Student: The target is a helix-hairpin-helix domain-containing protein from a Gemmatimonadota bacterium. Its sequence: MQRIISVAVLTICLYGSNAQGQVGKNETVLNPNRAGVEQLLALAQLDSALAEGIIKRRPFIGMEAFDAYLDSTLADSVQAELYVNLFLPINLNTASDAKMKLVPGVGKRMAHEFEEYRPYKSMAQWRREIGKYVDDDELARMERYVFLENRP

The starting minibinder, 90 residues long: DEKSFEEWFQDDPNFRDEMEEIMRDQLFAFETFKELKELKARKAGKGKGKKGGVERDFEEEDRKYQKEREERMKEVMEELMKEMERSRRA

Here is the predicted structure of the unmutated complex.
Amino acid sequence: MQRIISVAVLTICLYGSNAQGQVGKNETVLNPNRAGVEQLLALAQLDSALAEGIIKRRPFIGMEAFDAYLDSTLADSVQAELYVNLFLPINLNTASDAKMKLVPGVGKRMAHEFEEYRPYKSMAQWRREIGKYVDDDELARMERYVFLENRP
Amino acid sequence: DEKSFEEWFQDDPNFRDEMEEIMRDQLFAFETFKELKELKARKAGKGKGKKGGVERDFEEEDRKYQKEREERMKEVMEELMKEMERSRRA
Repeated sequence: MQRIISVAVLTICLYGSNAQGQVGKNETVLNPNRAGVEQLLALAQLDSALAEGIIKRRPFIGMEAFDAYLDSTLADSVQAELYVNLFLPINLNTASDAKMKLVPGVGKRMAHEFEEYRPYKSMAQWRREIGKYVDDDELARMERYVFLENRP
Repeated sequence: DEKSFEEWFQDDPNFRDEMEEIMRDQLFAFETFKELKELKARKAGKGKGKKGGVERDFEEEDRKYQKEREERMKEVMEELMKEMERSRRA
């Protein structure tokens, strides 16, 4: 175990990435695990103390863990506002009901619709099925917070 | 018992992808921590000049941070395996 973990860490650390500081392909949504200090401080819902706490507690394994970390510090309405711009995208095929409801604007009904068409084979399939219930702008907005195969 | 780290890493492409992202997250965390230290130094009125006490405090903070990162990474690997196992069973 120790030897395999050490090799994996070394190999991965040597592997570069072009999309530094952003949530994969979603340019307007900041990644709680990667956003810089100035990016975090630009968010109205965060003060210096909370931004520092986030940085020191990284990495968060998914949106539920990040939400739980903030529960003792921010009111629910403030968290909901924050998540518009600071979010860990959820997996369309595997996310729990709780994770889906963390997506801004996704409540009980929409979470049910997300689950109904599982398993998704492509984002085009998701757009086709969910597009039956929302207009194109809302669909594009929700797409910022989800992924299918690879975390953005 | 459940899969070991080696079994998850060898057998599951999604687990390997998640581990890769976690390692990238670590690199960003190191850079962000340096940025935070620089910001704190500027607010304390110590520009880029180095005075003995302040410089020693940053060295101790770095050492403490590195130890905390090692411990956090072990916790994160365990958290990931638990999350992946829960998703598999659900």

What is the site like?

Tutor: Basic target residues, including Arg34, Arg57, Arg58 and Arg151, surround nonpolar ones such as Val37, Pro59 and Ile61. The binder meets them with its second and third helices. Structures and outcomes here are computed, with each effect judged from a predicted interface rather than measured. Each round is compared with the working design, the best so far.

Student: The first round puts phenylalanine in place of the binder's Glu20, tyrosine in place of Arg24, methionine in place of Glu35 and tyrosine in place of Arg72. Any binding penalty?

Tutor: Yes, a large predicted penalty, with no reliable pose left. Originally, Glu35 hydrogen-bonds to the target's backbone at Val37, and Arg72 at Arg57 and Pro59. Losing those bonds could matter, but no single mutation can be blamed.

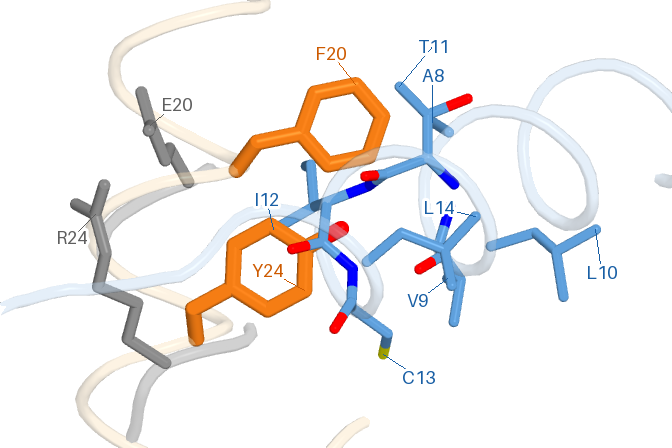
Tyr24 and Phe20 overlaid on the earlier pose near target residues Ala8 to Leu14, with old side chains gray, new ones orange and target residues blue. Throughout, dashed lines are the polar contacts of just the one model drawn; the text counts only contacts that most of the models share.

Student: What does tyrosine in place of Glu79 do to the strength of the complex?

Tutor: It weakens it greatly in the prediction, leaving the binder's position uncertain. Glu79, on the third helix, only grazes the target's Arg57 and Ile61. Its charge may suit the basic surroundings, but such light contact doesn't explain the size of the loss.

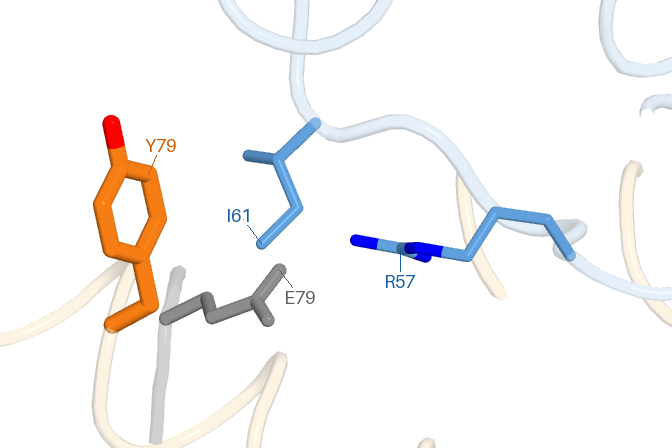
Tyrosine in place of Glu79, with the target's Arg57 and Ile61.

Student: Does tyrosine in place of Glu35 damage binding?

Tutor: It does; predicted binding suffers badly, and no dependable pose emerges. Glu35 lies against the target's Val37 and hydrogen-bonds to its backbone. A bulky ring may be unable to fit that spot.

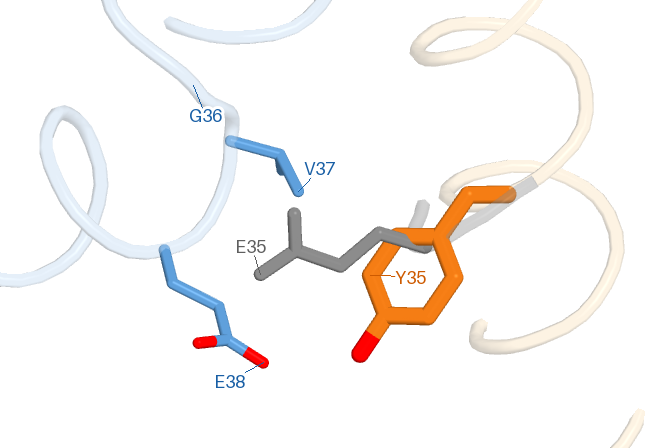
Tyrosine in place of Glu35, with the target's Gly36, Val37 and Glu38.

Student: With glutamine in place of Glu21, is the binder likely to gain or lose affinity?

Tutor: Likely neither; predicted affinity holds. The second helix gives up a salt bridge to the target's Arg34, and Gln21 rests against the target's Arg151 instead. That charge pair seems dispensable. We keep the starting design.

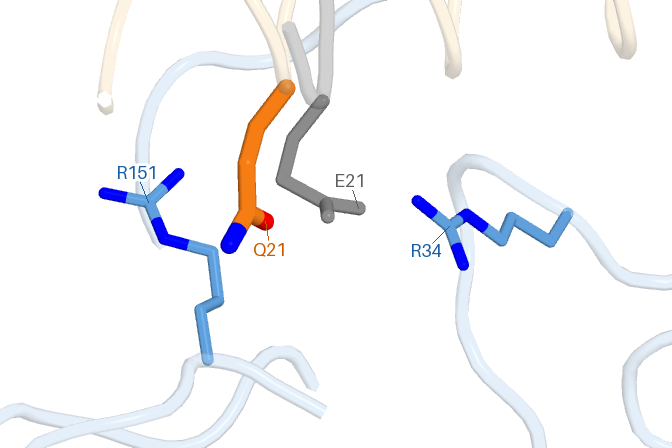
Glutamine in place of Glu21, with the target's Arg34 and Arg151.

Student: How would you rate aspartate in place of Glu20, phenylalanine in place of Arg24, lysine in place of Glu35 and isoleucine in place of Leu39?

Tutor: Harmful to binding, the prediction says. Phe24 reaches the target's Ile12, Ile39 leans on its Val37, and Asp20 stays clear. But Lys35 lacks glutamate's backbone bond, the pose shifts, and the binder's Thr32 loses its hydrogen bond to the target's Arg58. The new packing may not repay those polar losses.

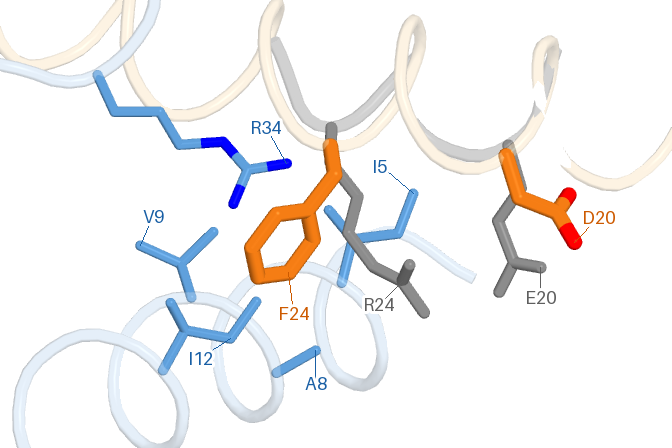
Phe24 and Asp20, with the old binder overlaid on the new pose, near the target's Val9, Ile12 and Arg34.

Student: Any binding penalty from arginine in place of Glu18?

Tutor: None; it's a predicted bonus, and this becomes the working design. Glu18 pairs with the target's Arg151, whereas Arg18 hydrogen-bonds to the backbone of the target's Ile61. Arginine's long reach and hydrogen-bond donors may explain the gain, which comes even though the binder's Glu21 loses its salt bridge and Ile22 loosens.

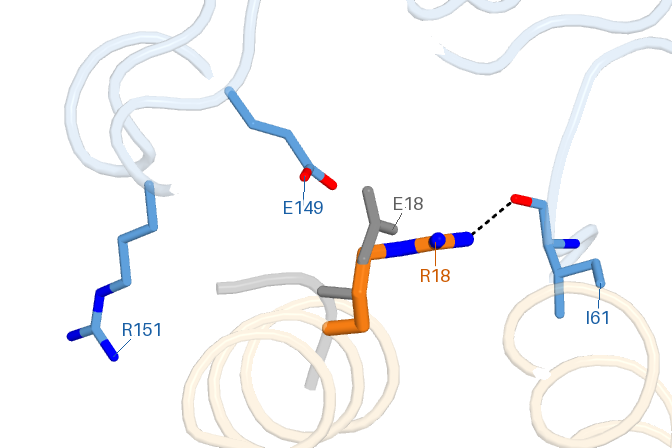
Arginine in place of Glu18, with the target's Ile61, Glu149 and Arg151.

Student: What do leucine in place of Trp8, glutamine in place of Asp17 and aspartate in place of Glu83 do to the complex?

Tutor: They weaken it in the model. Asp83 keeps the salt bridge to the target's Lys99 and adds contact with its Ile61, but Gln17 gives up a bridge to the target's Arg151. Position 8, in the first helix, has no lasting target contact, though tryptophan might support the binder's fold. The causes can't be separated.

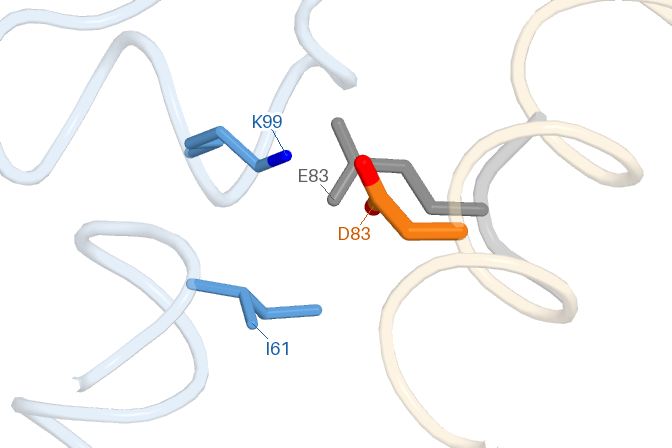
Aspartate in place of Glu83, with the target's Ile61 and Lys99.

Student: Does tryptophan in place of Ile22 damage binding?

Tutor: It does; modelled binding suffers. Ile22 just brushes the target's Pro59 and Ile61, while Trp22 presses on Pro59. Farther along the helix, the binder's Leu36 leaves the target's Val37 and its Lys40 loses a salt bridge to the target's Glu52. The large ring may unsettle those distant contacts.

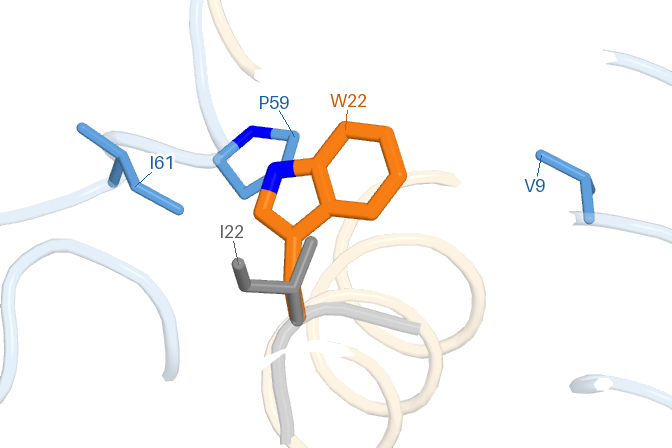
Tryptophan in place of Ile22, with the old binder overlaid, near the target's Val9, Pro59 and Ile61.

Student: Is isoleucine in place of Phe28 likely to gain or lose affinity?

Tutor: Likely to gain, by prediction, so Ile28 joins the working design. Both side chains lie against the target's Arg34, and the binder's Glu83 now also meets the target's Ile61. The smaller, branched side chain may let the helices settle better, though the contacts say little about why.

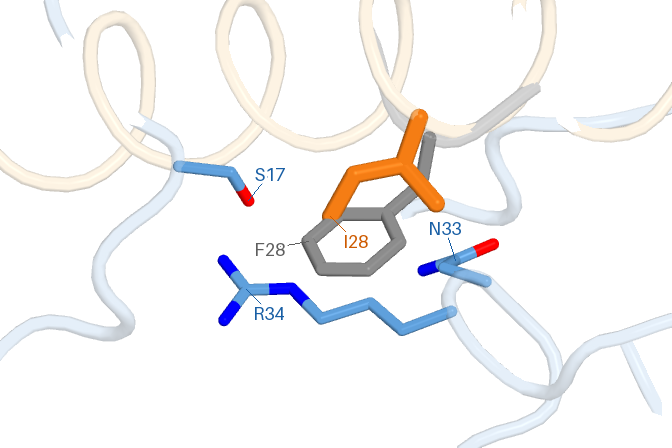
Isoleucine in place of Phe28, with the old binder overlaid, near the target's Ser17, Asn33 and Arg34.

Student: How does threonine in place of Asp25 rate?

Tutor: Very harmful to predicted binding. Asp25, in the middle of the second helix, hydrogen-bonds to the target's Asn33 and forms a salt bridge with its Arg34. Thr25 touches the target's Asn33 and Pro59 but makes neither bond, which suggests the carboxylate is an anchor.

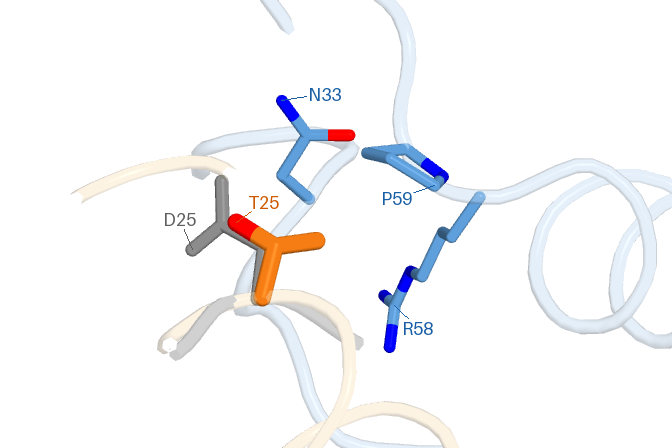
Threonine in place of Asp25, with the old binder overlaid, near the target's Asn33, Arg58 and Pro59.

Student: Any binding penalty from glutamate in place of Ala29?

Tutor: Yes, a heavy one is predicted. Ala29 sits against the target's Arg58, and Glu29 adds a salt bridge to it. However, the binder's Asp25 and Thr32 lose their hydrogen bonds to the target's Asn33 and Arg58. The spot probably has too little room for glutamate, despite the matching charge.

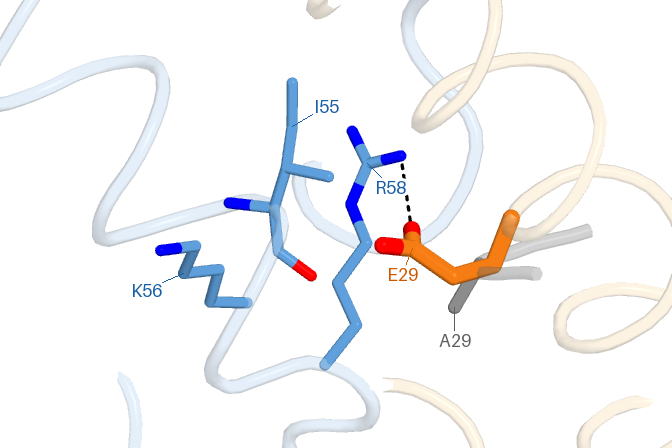
Glutamate in place of Ala29, with the target's Ile55, Lys56 and Arg58.

Student: What do lysine in place of Glu20, methionine in place of Glu21, glutamate in place of Arg24 and glutamine in place of Arg69 do to the complex?

Tutor: They strengthen it in the prediction, and all four enter the working design. Arg24 faces a like charge, the target's Arg34; Glu24 forms a salt bridge with it. Gln69 keeps the bonds to the target's backbone at Lys56 and Arg58 without bringing a positive charge. Lys20 and Met21 contribute little contact. Less repulsion is a plausible reason, but the credit belongs to the group.

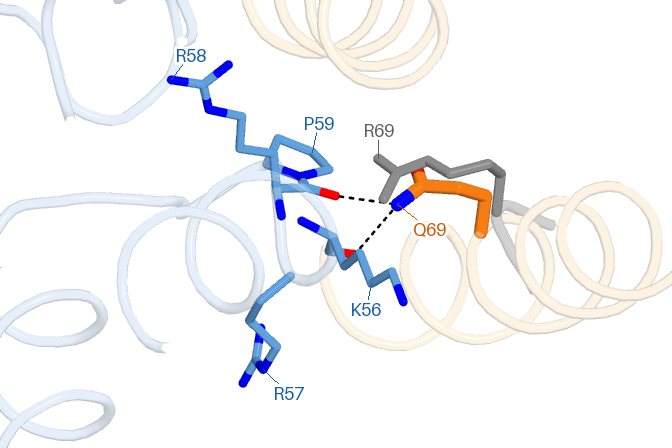
Glutamine in place of Arg69, with target residues Lys56 to Pro59.

Student: Do histidine in place of Phe33, arginine in place of Leu36 and arginine in place of Glu83 damage binding?

Tutor: They do; predicted binding falls sharply. Arg36 and Arg83 form salt bridges with the target's Glu52 and Glu64. Yet the pose moves, His33 lacks phenylalanine's contact with the target's Lys56, and Arg36 lacks leucine's with its Val37. Nonpolar packing may be worth more here than the new charge pairs.

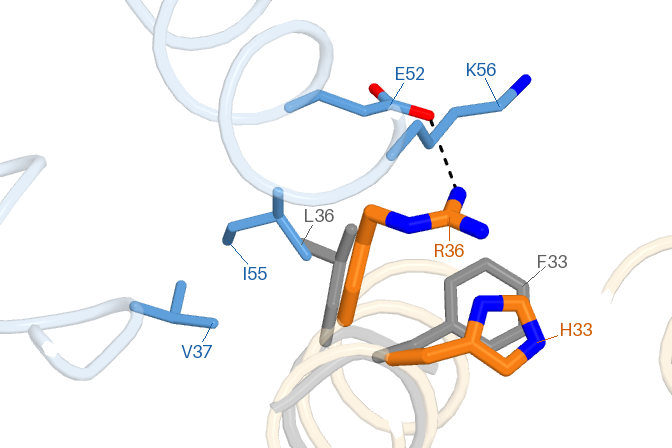
Arg36 and His33, with the target's Val37, Glu52, Ile55 and Lys56.

Student: With aspartate in place of Glu2, valine in place of Asn14 and aspartate in place of Glu35, is affinity likely to rise or fall?

Tutor: Likely neither; computed affinity holds, so the working design stays. Val14 trades a backbone bond at the target's Pro152 for packing on its Arg151. Asp2 is away from the interface, and Asp35 only skims the target's Val37, as Glu35 does by now. The pose shifts, with gains and losses that may cancel.

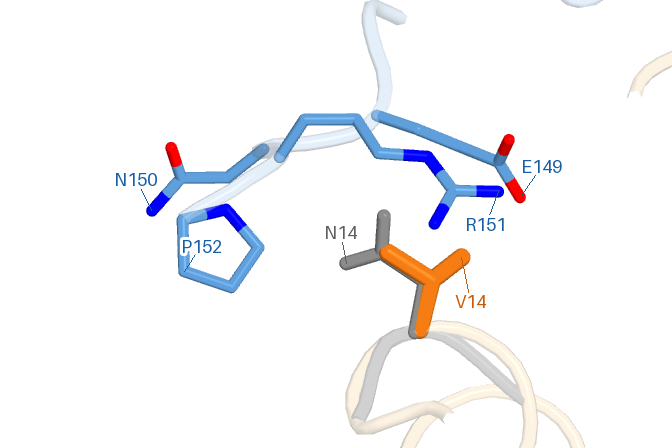
Valine in place of Asn14, with the old binder overlaid, near target residues Glu149 to Pro152.

Student: How would you rate leucine in place of Ile22, tryptophan in place of Asp25, methionine in place of Thr32 and arginine in place of Gln69?

Tutor: Very harmful to binding in the model. Leu22 gains packing on the target's Pro59 and Ile61, and Arg69 keeps the backbone bonds. But Trp25 forfeits the polar links to the target's Asn33 and Arg34, and Met32 the hydrogen bond to its Arg58. That agrees with the earlier loss of Asp25, without isolating the cause.

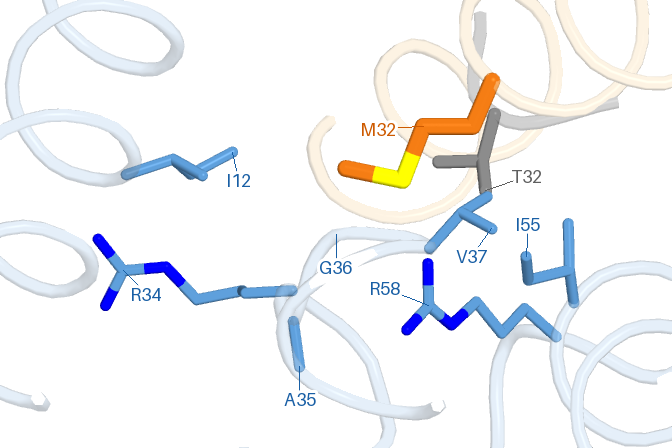
Methionine in place of Thr32, near the target's Ala35, Gly36, Ile55 and Arg58.

Student: Any binding penalty from valine in place of Asn14, lysine in place of Glu38 and glutamate in place of Ser87?

Tutor: None; a bonus is predicted, and the working design takes all three. Ser87 hardly reaches the target's Thr94, while the longer Glu87 touches it and hydrogen-bonds to it. Val14 again lies on the target's Arg151, and Lys38 makes no lasting contact. The binder's Arg18 gains a salt bridge to the target's Glu149 as its Asp17 loses one to Arg151. Val14 also appears in a neutral round, so Glu87 is a plausible but unproven contributor.

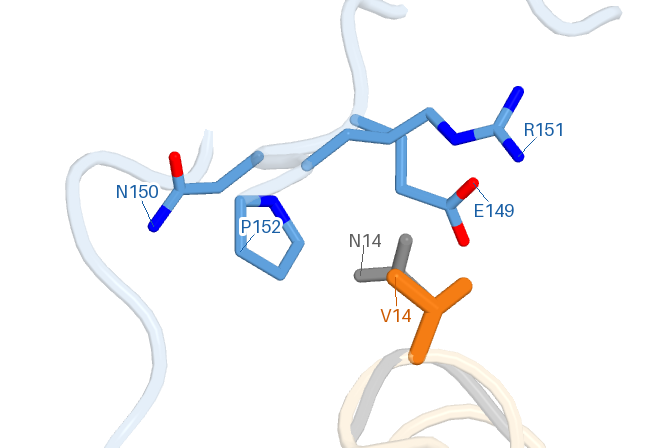
Valine in place of Asn14, with the old binder overlaid, beside the target's Glu149, Asn150, Arg151 and Pro152.

Student: What does threonine in place of Ser4 do to the strength of the complex?

Tutor: Nothing notable in the prediction. Neither side chain in this binder loop has steady contact with the target, so Ser4 stays.

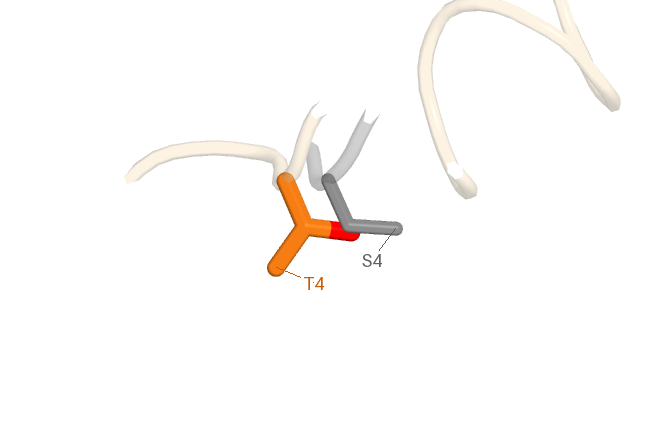
Threonine in place of Ser4, with no target residue near enough to draw.

Student: Which design is best overall?

Tutor: The working design, carrying Val14, Arg18, Lys20, Met21, Glu24, Ile28, Lys38, Gln69 and Glu87. It is predicted to bind far better than the start, with a confidently modelled interface. Its sequence: DEKSFEEWFQDDPVFRDRMKMIMEDQLIAFETFKELKKLKARKAGKGKGKKGGVERDFEEEDRKYQKEQEERMKEVMEELMKEMERERRA

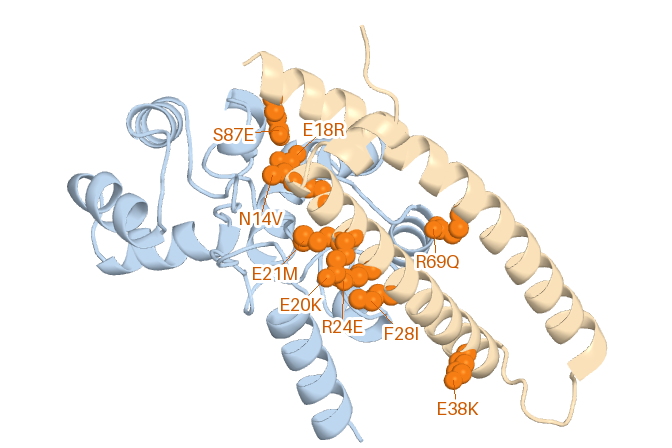
The final complex, with the target pale blue, the binder pale orange and side chains that differ from the start as orange spheres.

Student: So what does this target want from a binder?

Tutor: The predictions favor a second helix with aspartate at 25, bonded to the target's Asn33 and Arg34, a small residue at 29 against its Arg58, isoleucine at 28 and arginine at 18. Single mutations support those choices. With less direct evidence, they favor glutamate at 24, threonine at 32, nonpolar side chains at 33 and 36, and lysine at 40 facing the target's Glu52.

On the third helix, the favored design has hydrogen-bond donors at 69 and 72 for the target's backbone from Lys56 to Pro59, valine at 76 against its Pro59 and Ile61, and glutamates at 83 and 87 for its Lys99 and Thr94.

The predictions disfavor large aromatic rings at 22, 35 and 79, and any added salt bridge that costs the packing or hydrogen bonds around it.